# Substitutions in a nanobody against a DUF2442 domain-containing protein

The target was a bacterial DUF2442 domain-containing protein.

Target sequence: MNPRIKQVIPRDDYKLLLFFTNGEKGVYDCLHLLDFGVFKELQDKNYFKLAKALHGTVVWPHEQDICPDTLYLDSVKENA

Starting nanobody, numbered sequentially along the chain: QVQLQESGGGLVQAGGSLRLSCAASGNISSINMMGWYRQAPGKERELVASIYSSGSLRYADSVKGRFTISRDNAKNTVYLQMNSLKPEDTAVYYCAAYIISRSYYGGYLHRITRYWGQGTQVTVSS

Co-folded model of the target and the binder:
Amino acid sequence: MNPRIKQVIPRDDYKLLLFFTNGEKGVYDCLHLLDFGVFKELQDKNYFKLAKALHGTVVWPHEQDICPDTLYLDSVKENA
Amino acid sequence: QVQLQESGGGLVQAGGSLRLSCAASGNISSINMMGWYRQAPGKERELVASIYSSGSLRYADSVKGRFTISRDNAKNTVYLQMNSLKPEDTAVYYCAAYIISRSYYGGYLHRITRYWGQGTQVTVSS
């Protein structure tokens, strides 16, 4: 089982700074999500900034979330 | 679960053409986007082309005018027609599919999940 999301910091460039339960950090680029149906709402930067860590992943108020395995596997990791 | 099967890779001389195919199978009813990524040795995996269920297309700047993505919705298969190939196009090409489904964590979330294929090698000789 991959590490879960402990904390998220949304950035102004549609990227998420992710802190994982195993101490790793990563950056996830959301730009490609902005064309996906209910995820089009993320194009509003005021809404994008409402991202929160919940249930081991990242969620937004209108019921969008990203699979935590996708977040871990697709994020660009920082070296320890 | 979604499985992705790529085909059509190989060795080609510069200026040549290849056509990649990616067939999706399994629980495919929720696929929102399919596309192609590539990874050259020592480089990060990068988006090459994508097609959304809306019909919208995206291409990397490095391939615009040379590559064409298309989809057969009845077969859940995407194609990448690669023309005017250059040695810098040499990479492993990966099919990807993005699915939006309801997360049963909380029972009401719209979850996006990404699946990768195994990859197919494209080698362009000078």
């Amino acid at each position: 089982m991959n590490p879960r999301i402990k904390q998220v910091i949304p950035r102004d460039d549609y990227k998420l700074l992710l802190f994982f339960t195993n101490g790793e950090k990563g950056v996830y680029d959301c730009l490609h999500l902005l064309d996906f149906g209910v995820f089009k709402e993320l194009q509003d930067k005021n809404y994008f900034k409402l991202a929160k860590a919940l249930h081991g992943t990242v969620v937004w108020p209108h019921e969008q979330d990203i699979c935590p395995d996708t977040l871990y596997l697709d994020s660009v990791k920082e070296n320890a | 679960q979604v499985q992705l099967q790529e085909s059509g890779g190989g060795l080609v001389q510069a200026g040549g053409s290849l056509r990649l195919s990616c067939a999706a199978s399994g629980n495919i009813s929720s696929i929102n986007m399919m596309g192609w990524y590539r990874q050259a040795p020592g480089k990060e995996r990068e988006l090459v082309a994508s097609i959304y269920s809306s019909g919208s297309l995206r291409y990397a700047d490095s391939v615009k005018g040379r590559f064409t993505i298309s989809r057969d919705n009845a077969k859940n298969t995407v194609y990448l027609q690669m023309n005017s190939l250059k040695p810098e196009d040499t990479a492993v090409y990966y099919c990807a599919a993005y699915i939006i489904s309801r997360s049963y964590y909380g029972g009401y979330l719209h979850r996006i999940t990404r699946y990768w294929g195994q990859g197919t090698q494209v080698t362009v000789s000078s």

All structures and binding outcomes described here were computed by a prediction model, and none was measured.

## Asn32Asp and Arg111Tyr

With aspartate in place of Asn32 in CDR1 and tyrosine in place of Arg111 in CDR3, predicted affinity was lower than for the starting design, which remained the template. Asn32 had rested against target Phe36, while Arg111 had formed a salt bridge with target Asp65. The variant could not be placed reliably, so either the new charge beside an aromatic ring or the lost ion pair may have been responsible.

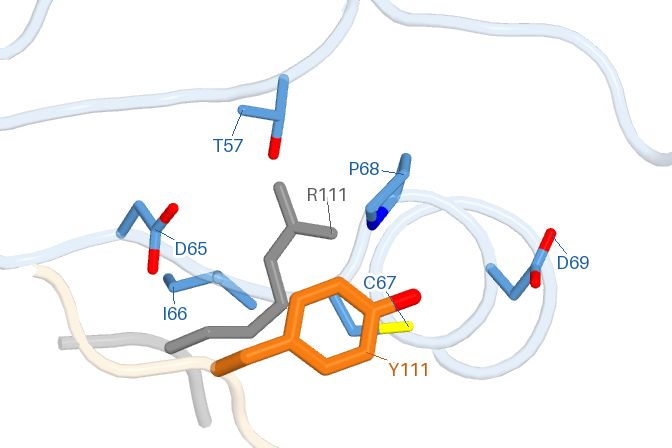
Tyrosine (orange) in place of binder Arg111 (gray), with target residues including Asp65 and Cys67 in blue. The close-ups each come from a single predicted structure, whose polar contacts are dashed; the text counts only contacts that most of the models share.

## His110Arg

Arginine in place of His110 in CDR3 brought a large predicted gain, and this variant became the template. Like histidine, arginine lay against target Glu63 and made a main-chain hydrogen bond with Asp65, although it gave up the Val38 contact and the main-chain bond to Glu63. Nearby, binder Tyr104 gained a backbone hydrogen bond to target Asp65, and binder Tyr105 reached target Leu54. A positive charge probably suited this acidic strand, and the loop's adjustment may have helped too.

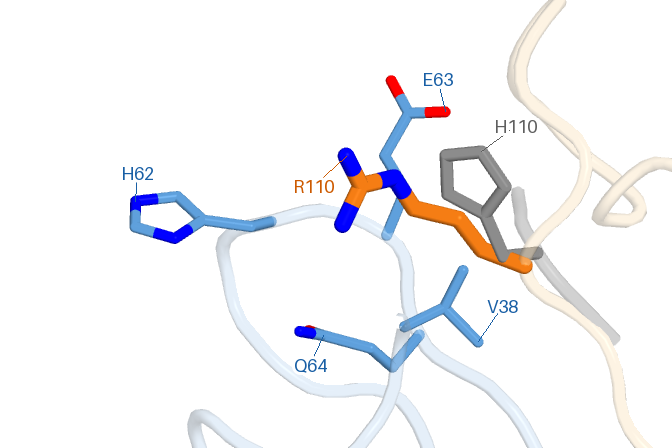
Arginine in place of binder His110, with target Val38, His62, Glu63 and Gln64.

## Tyr104Ile and Arg111Leu

The variant with isoleucine in place of Tyr104 and leucine in place of Arg111 underperformed badly in silico. It yielded no dependable binding geometry. Both original CDR3 residues had engaged target Asp65, and leucine could not pair with that carboxylate as arginine had, a plausible cost that was not tested separately here.

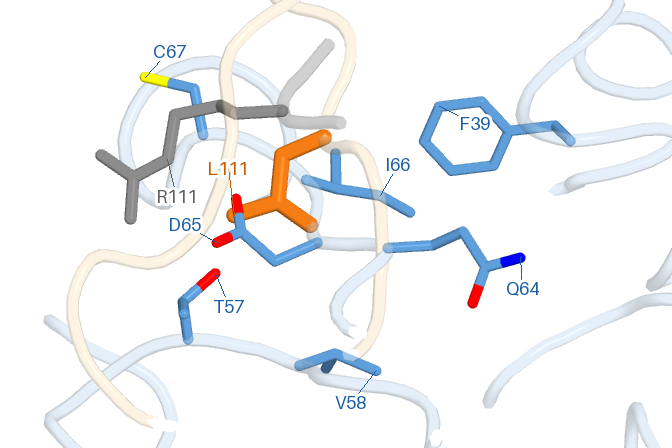
Leucine in place of binder Arg111, overlaid on the template's pose near target Asp65, Ile66 and Cys67.

## Tyr98Arg and Thr113Ile

Arginine in place of Tyr98 with isoleucine in place of Thr113, both in CDR3, was predicted to be severely damaging. In the template, Tyr98 hydrogen-bonded to target His32 and leaned on Phe36, while Thr113 touched target Cys67. The variant's placement was uncertain, leaving a charge beside the aromatic patch and extra bulk beside the strand as possible causes.

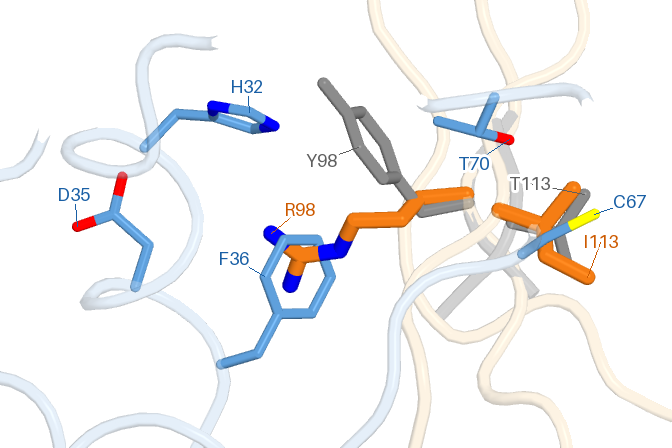
Arginine and isoleucine in place of binder Tyr98 and Thr113, overlaid on the template's pose near target His32, Phe36 and Cys67.

## Tyr98Arg and Arg114Asp

Predicted affinity was far lower with arginine in place of Tyr98 and aspartate in place of Arg114. No trustworthy complex emerged. Arg114, late in CDR3, had formed a salt bridge with target Asp74, so aspartate would presumably have set two negative charges together, on top of any disturbance at position 98.

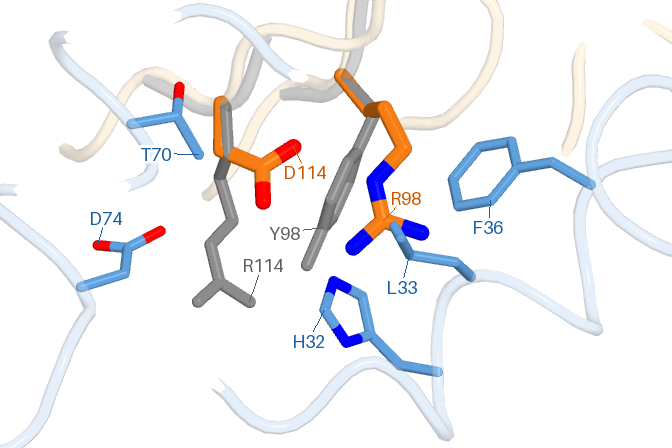
Arginine and aspartate in place of binder Tyr98 and Arg114, overlaid on the template's pose near target His32, Thr70 and Asp74.

## Gly107Ile and Tyr108Lys

With isoleucine in place of Gly107 and lysine in place of Tyr108, the nanobody was expected to be a weaker binder. Isoleucine found no lasting partner, and lysine only grazed target Glu63, against which the tyrosine had rested. Binder Leu109 and Arg110 picked up contacts, but Tyr104 and Tyr105 lost theirs with target Asp65 and Leu54. The pair seemed to rearrange CDR3 without earning a salt bridge for the added charge.

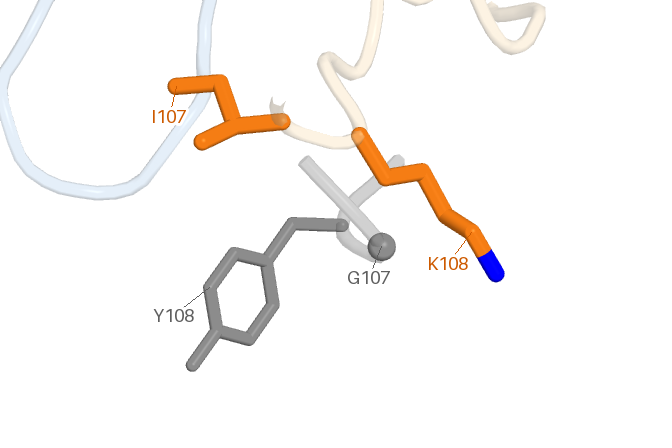
Isoleucine and lysine in place of binder Gly107 and Tyr108, with the template overlaid on the new pose and no target residue close enough to draw.

## Tyr98Leu and Arg114His

Leucine in place of Tyr98 together with histidine in place of Arg114 gave a large predicted loss. The model settled on no reliable arrangement. On chemical grounds, leucine could not supply tyrosine's hydrogen bond to target His32, and a mostly neutral histidine was a poor substitute in the salt bridge to target Asp74.

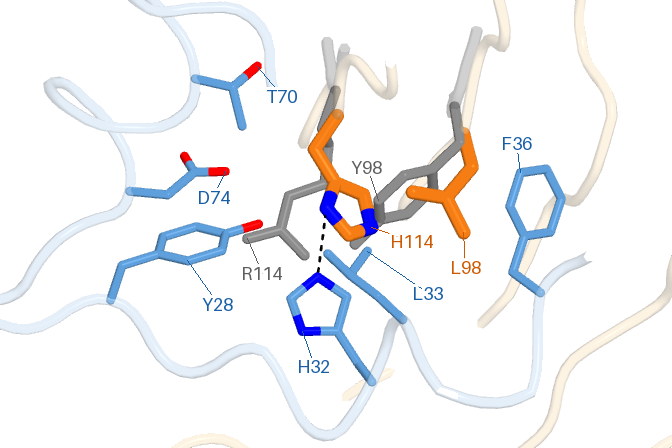
Leucine and histidine in place of binder Tyr98 and Arg114, with target His32, Phe36, Thr70 and Asp74.

## Tyr98Leu and Ile112Leu

Leucine in place of both Tyr98 and Ile112 left predicted affinity far below the template's. Ile112 had nestled among target Leu33, Phe36, Phe39 and Ile66; leucine kept the main-chain hydrogen bonds but touched only Phe39 of that group. Binder Leu98 moved to target Thr70, and binder Met33 and Tyr52 left target Phe36. Despite some new contacts, the nanobody appeared to have shifted off the hydrophobic patch.

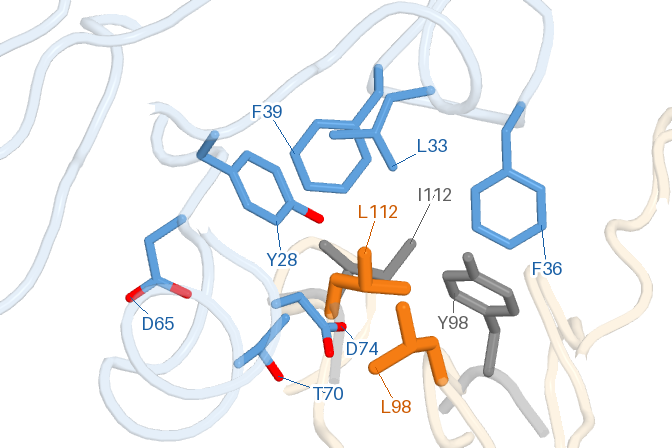
Leucines in place of binder Tyr98 and Ile112, with target Leu33, Phe36, Phe39 and Thr70.

## Ser103Ala, Leu109His and Ile112Phe

A variant with alanine in place of Ser103, histidine in place of Leu109 and phenylalanine in place of Ile112 outperformed the template in silico and replaced it. Phe112 lay against target Leu33 and Phe39, preserving the main-chain bonds to Asp65 and Cys67. His109 met target Glu63, whereas leucine had only brushed Val38, and Ala103 stayed peripheral. Binder Tyr105 gained a hydrogen bond to target Asp65 as Tyr104 lost its own. Aromatic packing and a more polar neighbour for Glu63 may both have contributed, but neither was isolated.

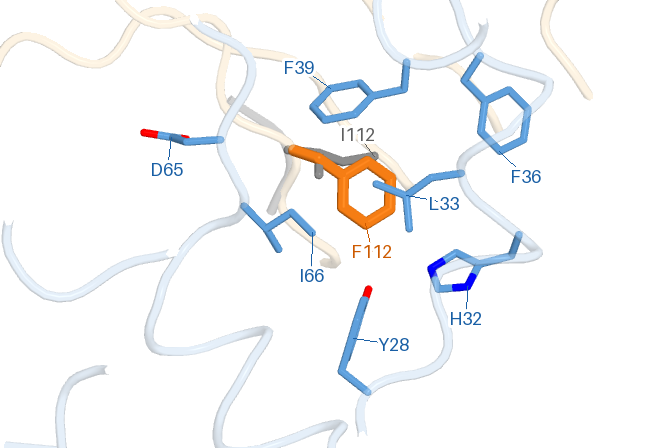
Phenylalanine in place of binder Ile112, with target Leu33, Phe36, Phe39 and Ile66.

## Arg110Tyr and Phe112Tyr

Tyrosine in place of both Arg110 and Phe112 was predicted to be damaging. Tyr110 kept the main-chain pairing but lost arginine's hydrogen bond to the backbone of target His62. Tyr112 added a hydrogen bond to target His32 and contact with Phe36, so contacts alone did not explain the result. Removing a charge near the acidic strand, or burying a hydroxyl, may have outweighed those additions.

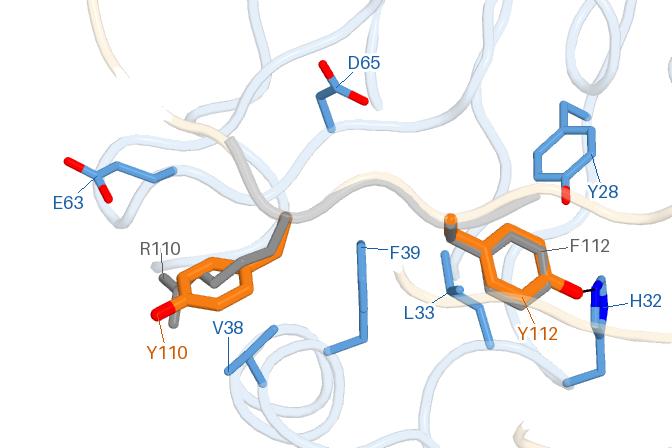
Tyrosines in place of binder Arg110 and Phe112, with target His32, Val38, Phe39 and Glu63.

## Arg111Ser, Phe112Leu and Arg114His

Serine in place of Arg111, leucine in place of Phe112 and histidine in place of Arg114 together lowered predicted affinity. Leu112 still reached the hydrophobic patch, while Ser111 and His114 hydrogen-bonded to target Asp65 and Asp74, respectively. Both salt bridges were gone, however, suggesting that neutral hydrogen bonds did not fully replace them.

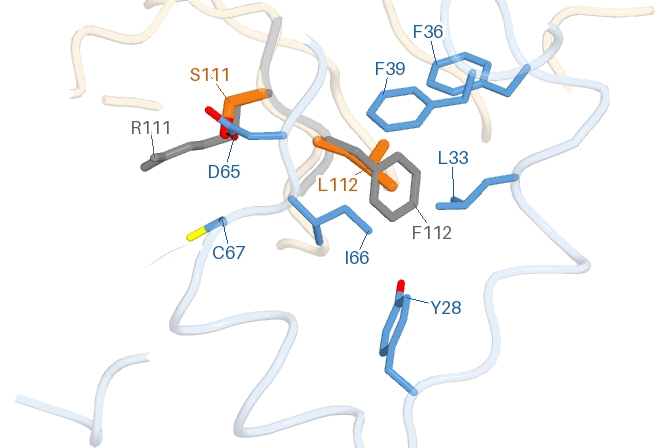
Serine and leucine in place of binder Arg111 and Phe112, with target Leu33, Phe39, Asp65 and Cys67.

## Arg110Ser and Arg111Lys

The nanobody carrying serine in place of Arg110 and lysine in place of Arg111 was expected to be a much weaker binder. Its position on the target was unresolved. Serine was probably too short to reach the backbone of target His62, and lysine, though still positive, lacked the broad guanidinium group that had faced target Asp65.

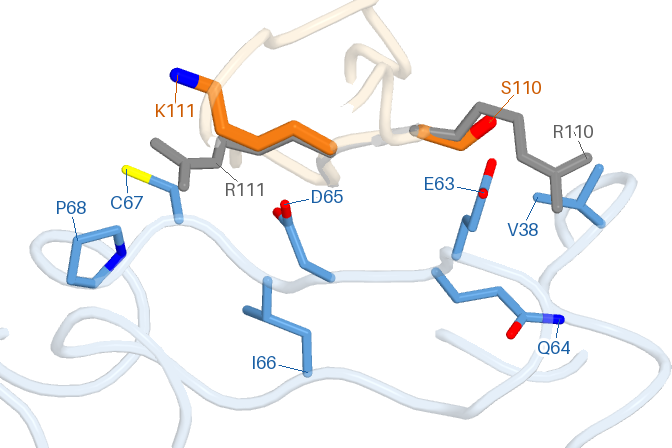
Serine and lysine in place of binder Arg110 and Arg111, with target Val38, Glu63, Asp65 and Cys67.

## Tyr98Ala and Thr113Ser

Alanine in place of Tyr98 with serine in place of Thr113 was predicted to be advantageous, and both entered the template. Ala98 retained contact with target Phe36 but left His32, while Ser113 only skimmed target Cys67 and Thr70. Binder Tyr52 in CDR2 gained a hydrogen bond to target Asp35, and binder Phe112 reached target Thr70. The smaller side chains may have let their neighbours settle closer. The earlier losses involving position 98 thus did not reflect a strict need for tyrosine.

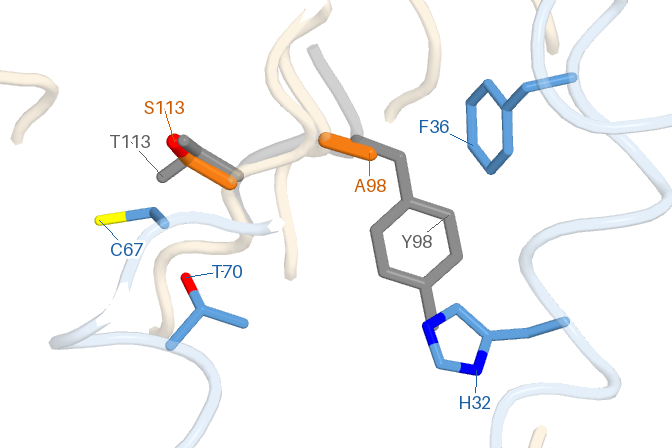
Alanine and serine in place of binder Tyr98 and Thr113, with target His32, Phe36, Cys67 and Thr70.

## Arg114His

On its own, histidine in place of Arg114 produced a predicted loss. The backbone hydrogen bond to target Thr70 survived, but the salt bridge with Asp74 and the contact with His32 disappeared. This single substitution gave the clearest indication that arginine's reach and charge mattered here.

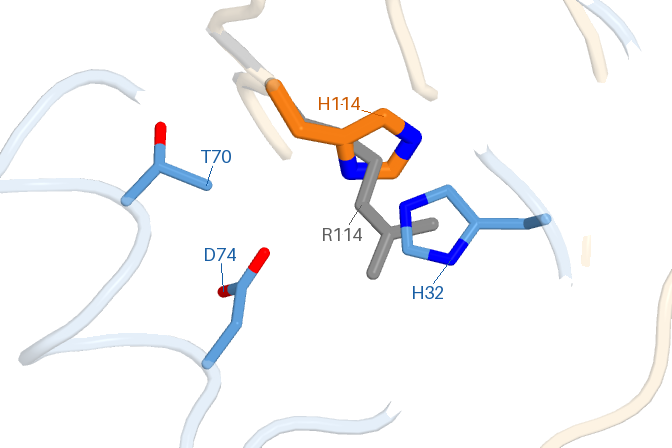
Histidine in place of binder Arg114, with target His32, Thr70 and Asp74.

## Tyr105Asn, Phe112Leu and Arg114Lys

With asparagine in place of Tyr105, leucine in place of Phe112 and lysine in place of Arg114, the variant underperformed in silico. Asn105 hydrogen-bonded to target Leu54, His55, Thr57 and Asp65 but lost Val59. Leu112 no longer reached target His32 or Thr70, and Lys114 made no salt bridge with target Asp74. The added polar contacts apparently could not repay the lost packing and ion pair.

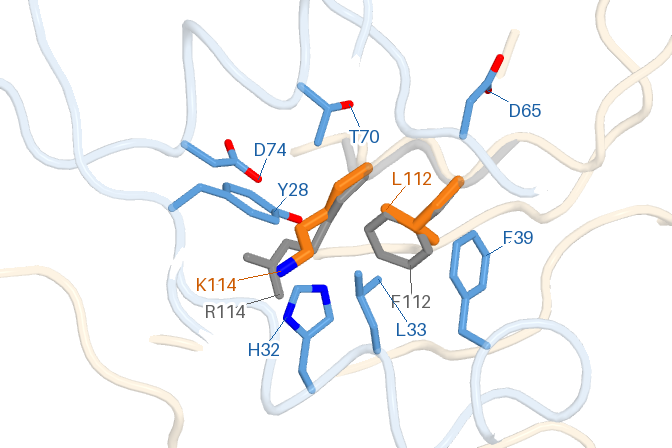
Leucine and lysine in place of binder Phe112 and Arg114, with target His32, Phe39, Thr70 and Asp74.

## Leu57Ile and Arg58Gln

In CDR2, isoleucine in place of Leu57 and glutamine in place of Arg58 gave lower predicted affinity. Neither side chain at binder position 57 engaged the target consistently. Glutamine reduced the salt bridge with target Asp35 to a glancing contact, and binder Tyr52 lost its hydrogen bond to the same aspartate, making position 58 the likelier cause.

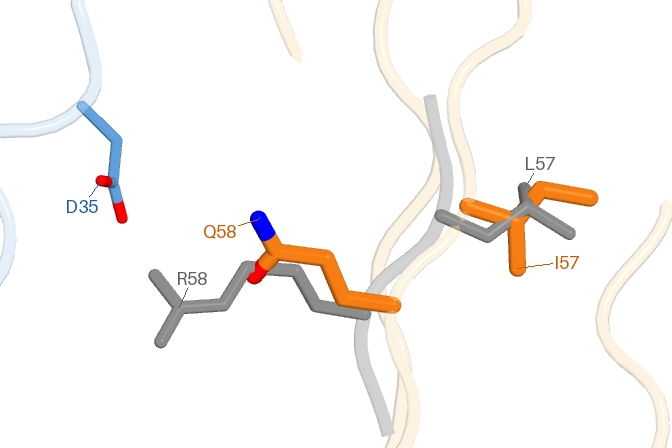
Isoleucine and glutamine in place of binder Leu57 and Arg58, with target Asp35.

## Ser113Pro

Proline in place of Ser113 was predicted to be highly damaging. Serine had hardly touched the target, yet this variant had no well-defined binding mode. The adjacent Phe112 had paired its main chain with target Asp65 and Cys67, and proline's constrained ring probably disturbed that geometry.

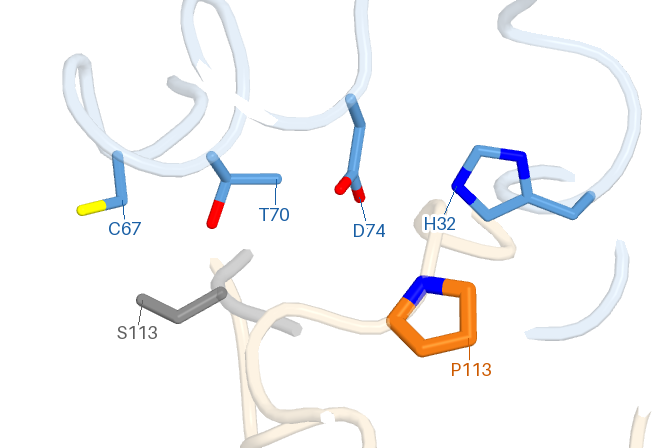
Proline in place of binder Ser113, overlaid on the template's pose near target Cys67 and Thr70.

## Met33Glu, Arg58Leu and Tyr105Ile

A predicted loss followed from glutamate in place of Met33, leucine in place of Arg58 and isoleucine in place of Tyr105. Glu33 in CDR1 still touched target Phe36, putting a charged residue against a nonpolar ring. Leu58 abandoned target Asp35, and Ile105 kept target His55 but lost Val59 and Asp65. The salt bridge from binder Arg114 to target Asp74 also broke, so the cost may have been spread across the interface.

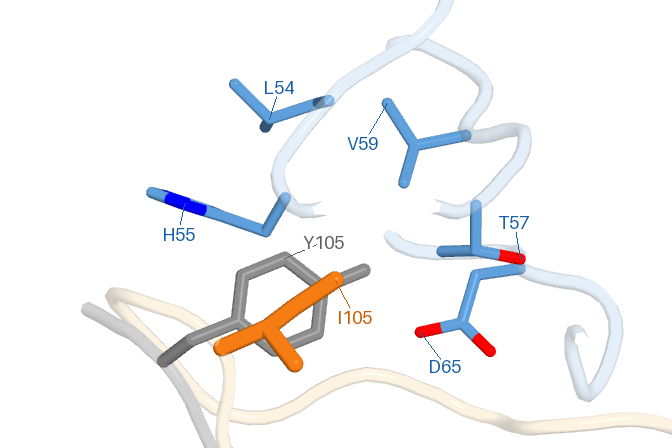
Isoleucine in place of binder Tyr105, with target His55, Val59 and Asp65.

## Arg111Trp

With tryptophan in place of Arg111, the variant was expected to bind more weakly. The indole spread over target Thr57, Asp65, Cys67 and Pro68, and binder His109 gained a hydrogen bond to Asp65, but the salt bridge was lost. Charge pairing seemed to be worth more here than broader packing.

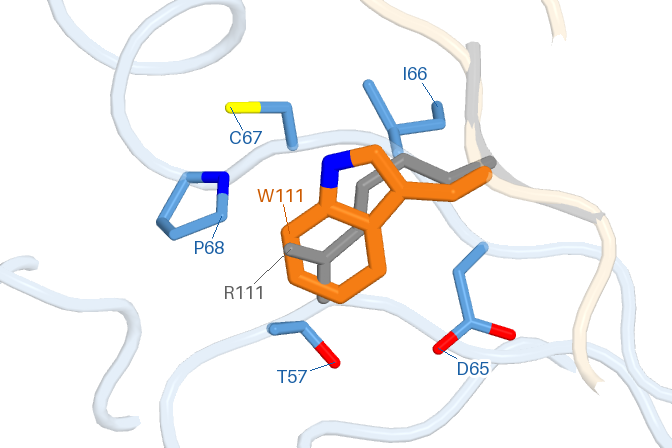
Tryptophan in place of binder Arg111, with target Thr57, Asp65, Cys67 and Pro68.

## The final design and what the predictions favored

The best design carried alanine in place of Tyr98 and Ser103, histidine in place of Leu109, arginine in place of His110, phenylalanine in place of Ile112 and serine in place of Thr113. Its predicted affinity was far higher than the starting nanobody's, and its interface was modelled with confidence.

Final sequence: QVQLQESGGGLVQAGGSLRLSCAASGNISSINMMGWYRQAPGKERELVASIYSSGSLRYADSVKGRFTISRDNAKNTVYLQMNSLKPEDTAVYYCAAAIISRAYYGGYHRRFSRYWGQGTQVTVSS

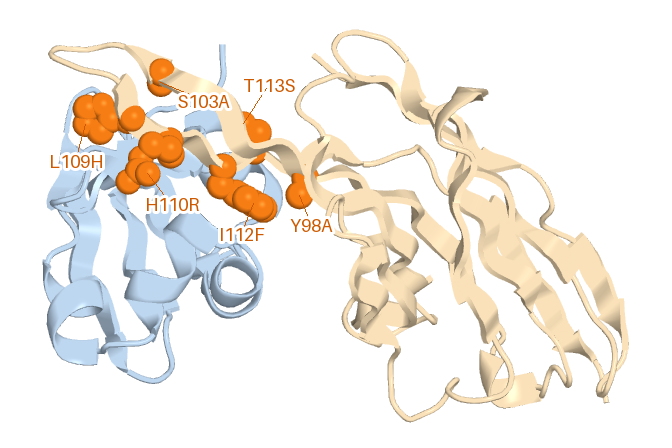
The final complex, with the target pale blue, the binder pale orange and side chains that differ from the start as orange spheres.

The predictions favored a CDR3 whose main chain, at positions 110 and 112, paired with the target strand from Glu63 to Cys67. Phenylalanine at 112 occupied the hydrophobic patch around target Leu33, Phe36 and Phe39, with binder Met33 and Ile100 helping to cover it. Around this core, the preferred binder placed arginines by the target's acids: Arg58 at Asp35, Arg110 near Glu63, Arg111 at Asp65 and Arg114 at Asp74. Single substitutions supported those at 110, 111 and 114. The case for Arg58, Phe112, small residues at 98 and 113, and a tyrosine at 105 that both packed and hydrogen-bonded rested on combined substitutions.

The predictions disfavored proline at 113, combinations with arginine or leucine at 98, and every variant that replaced one of those four arginines, even when it offered lysine's charge or additional contacts in return.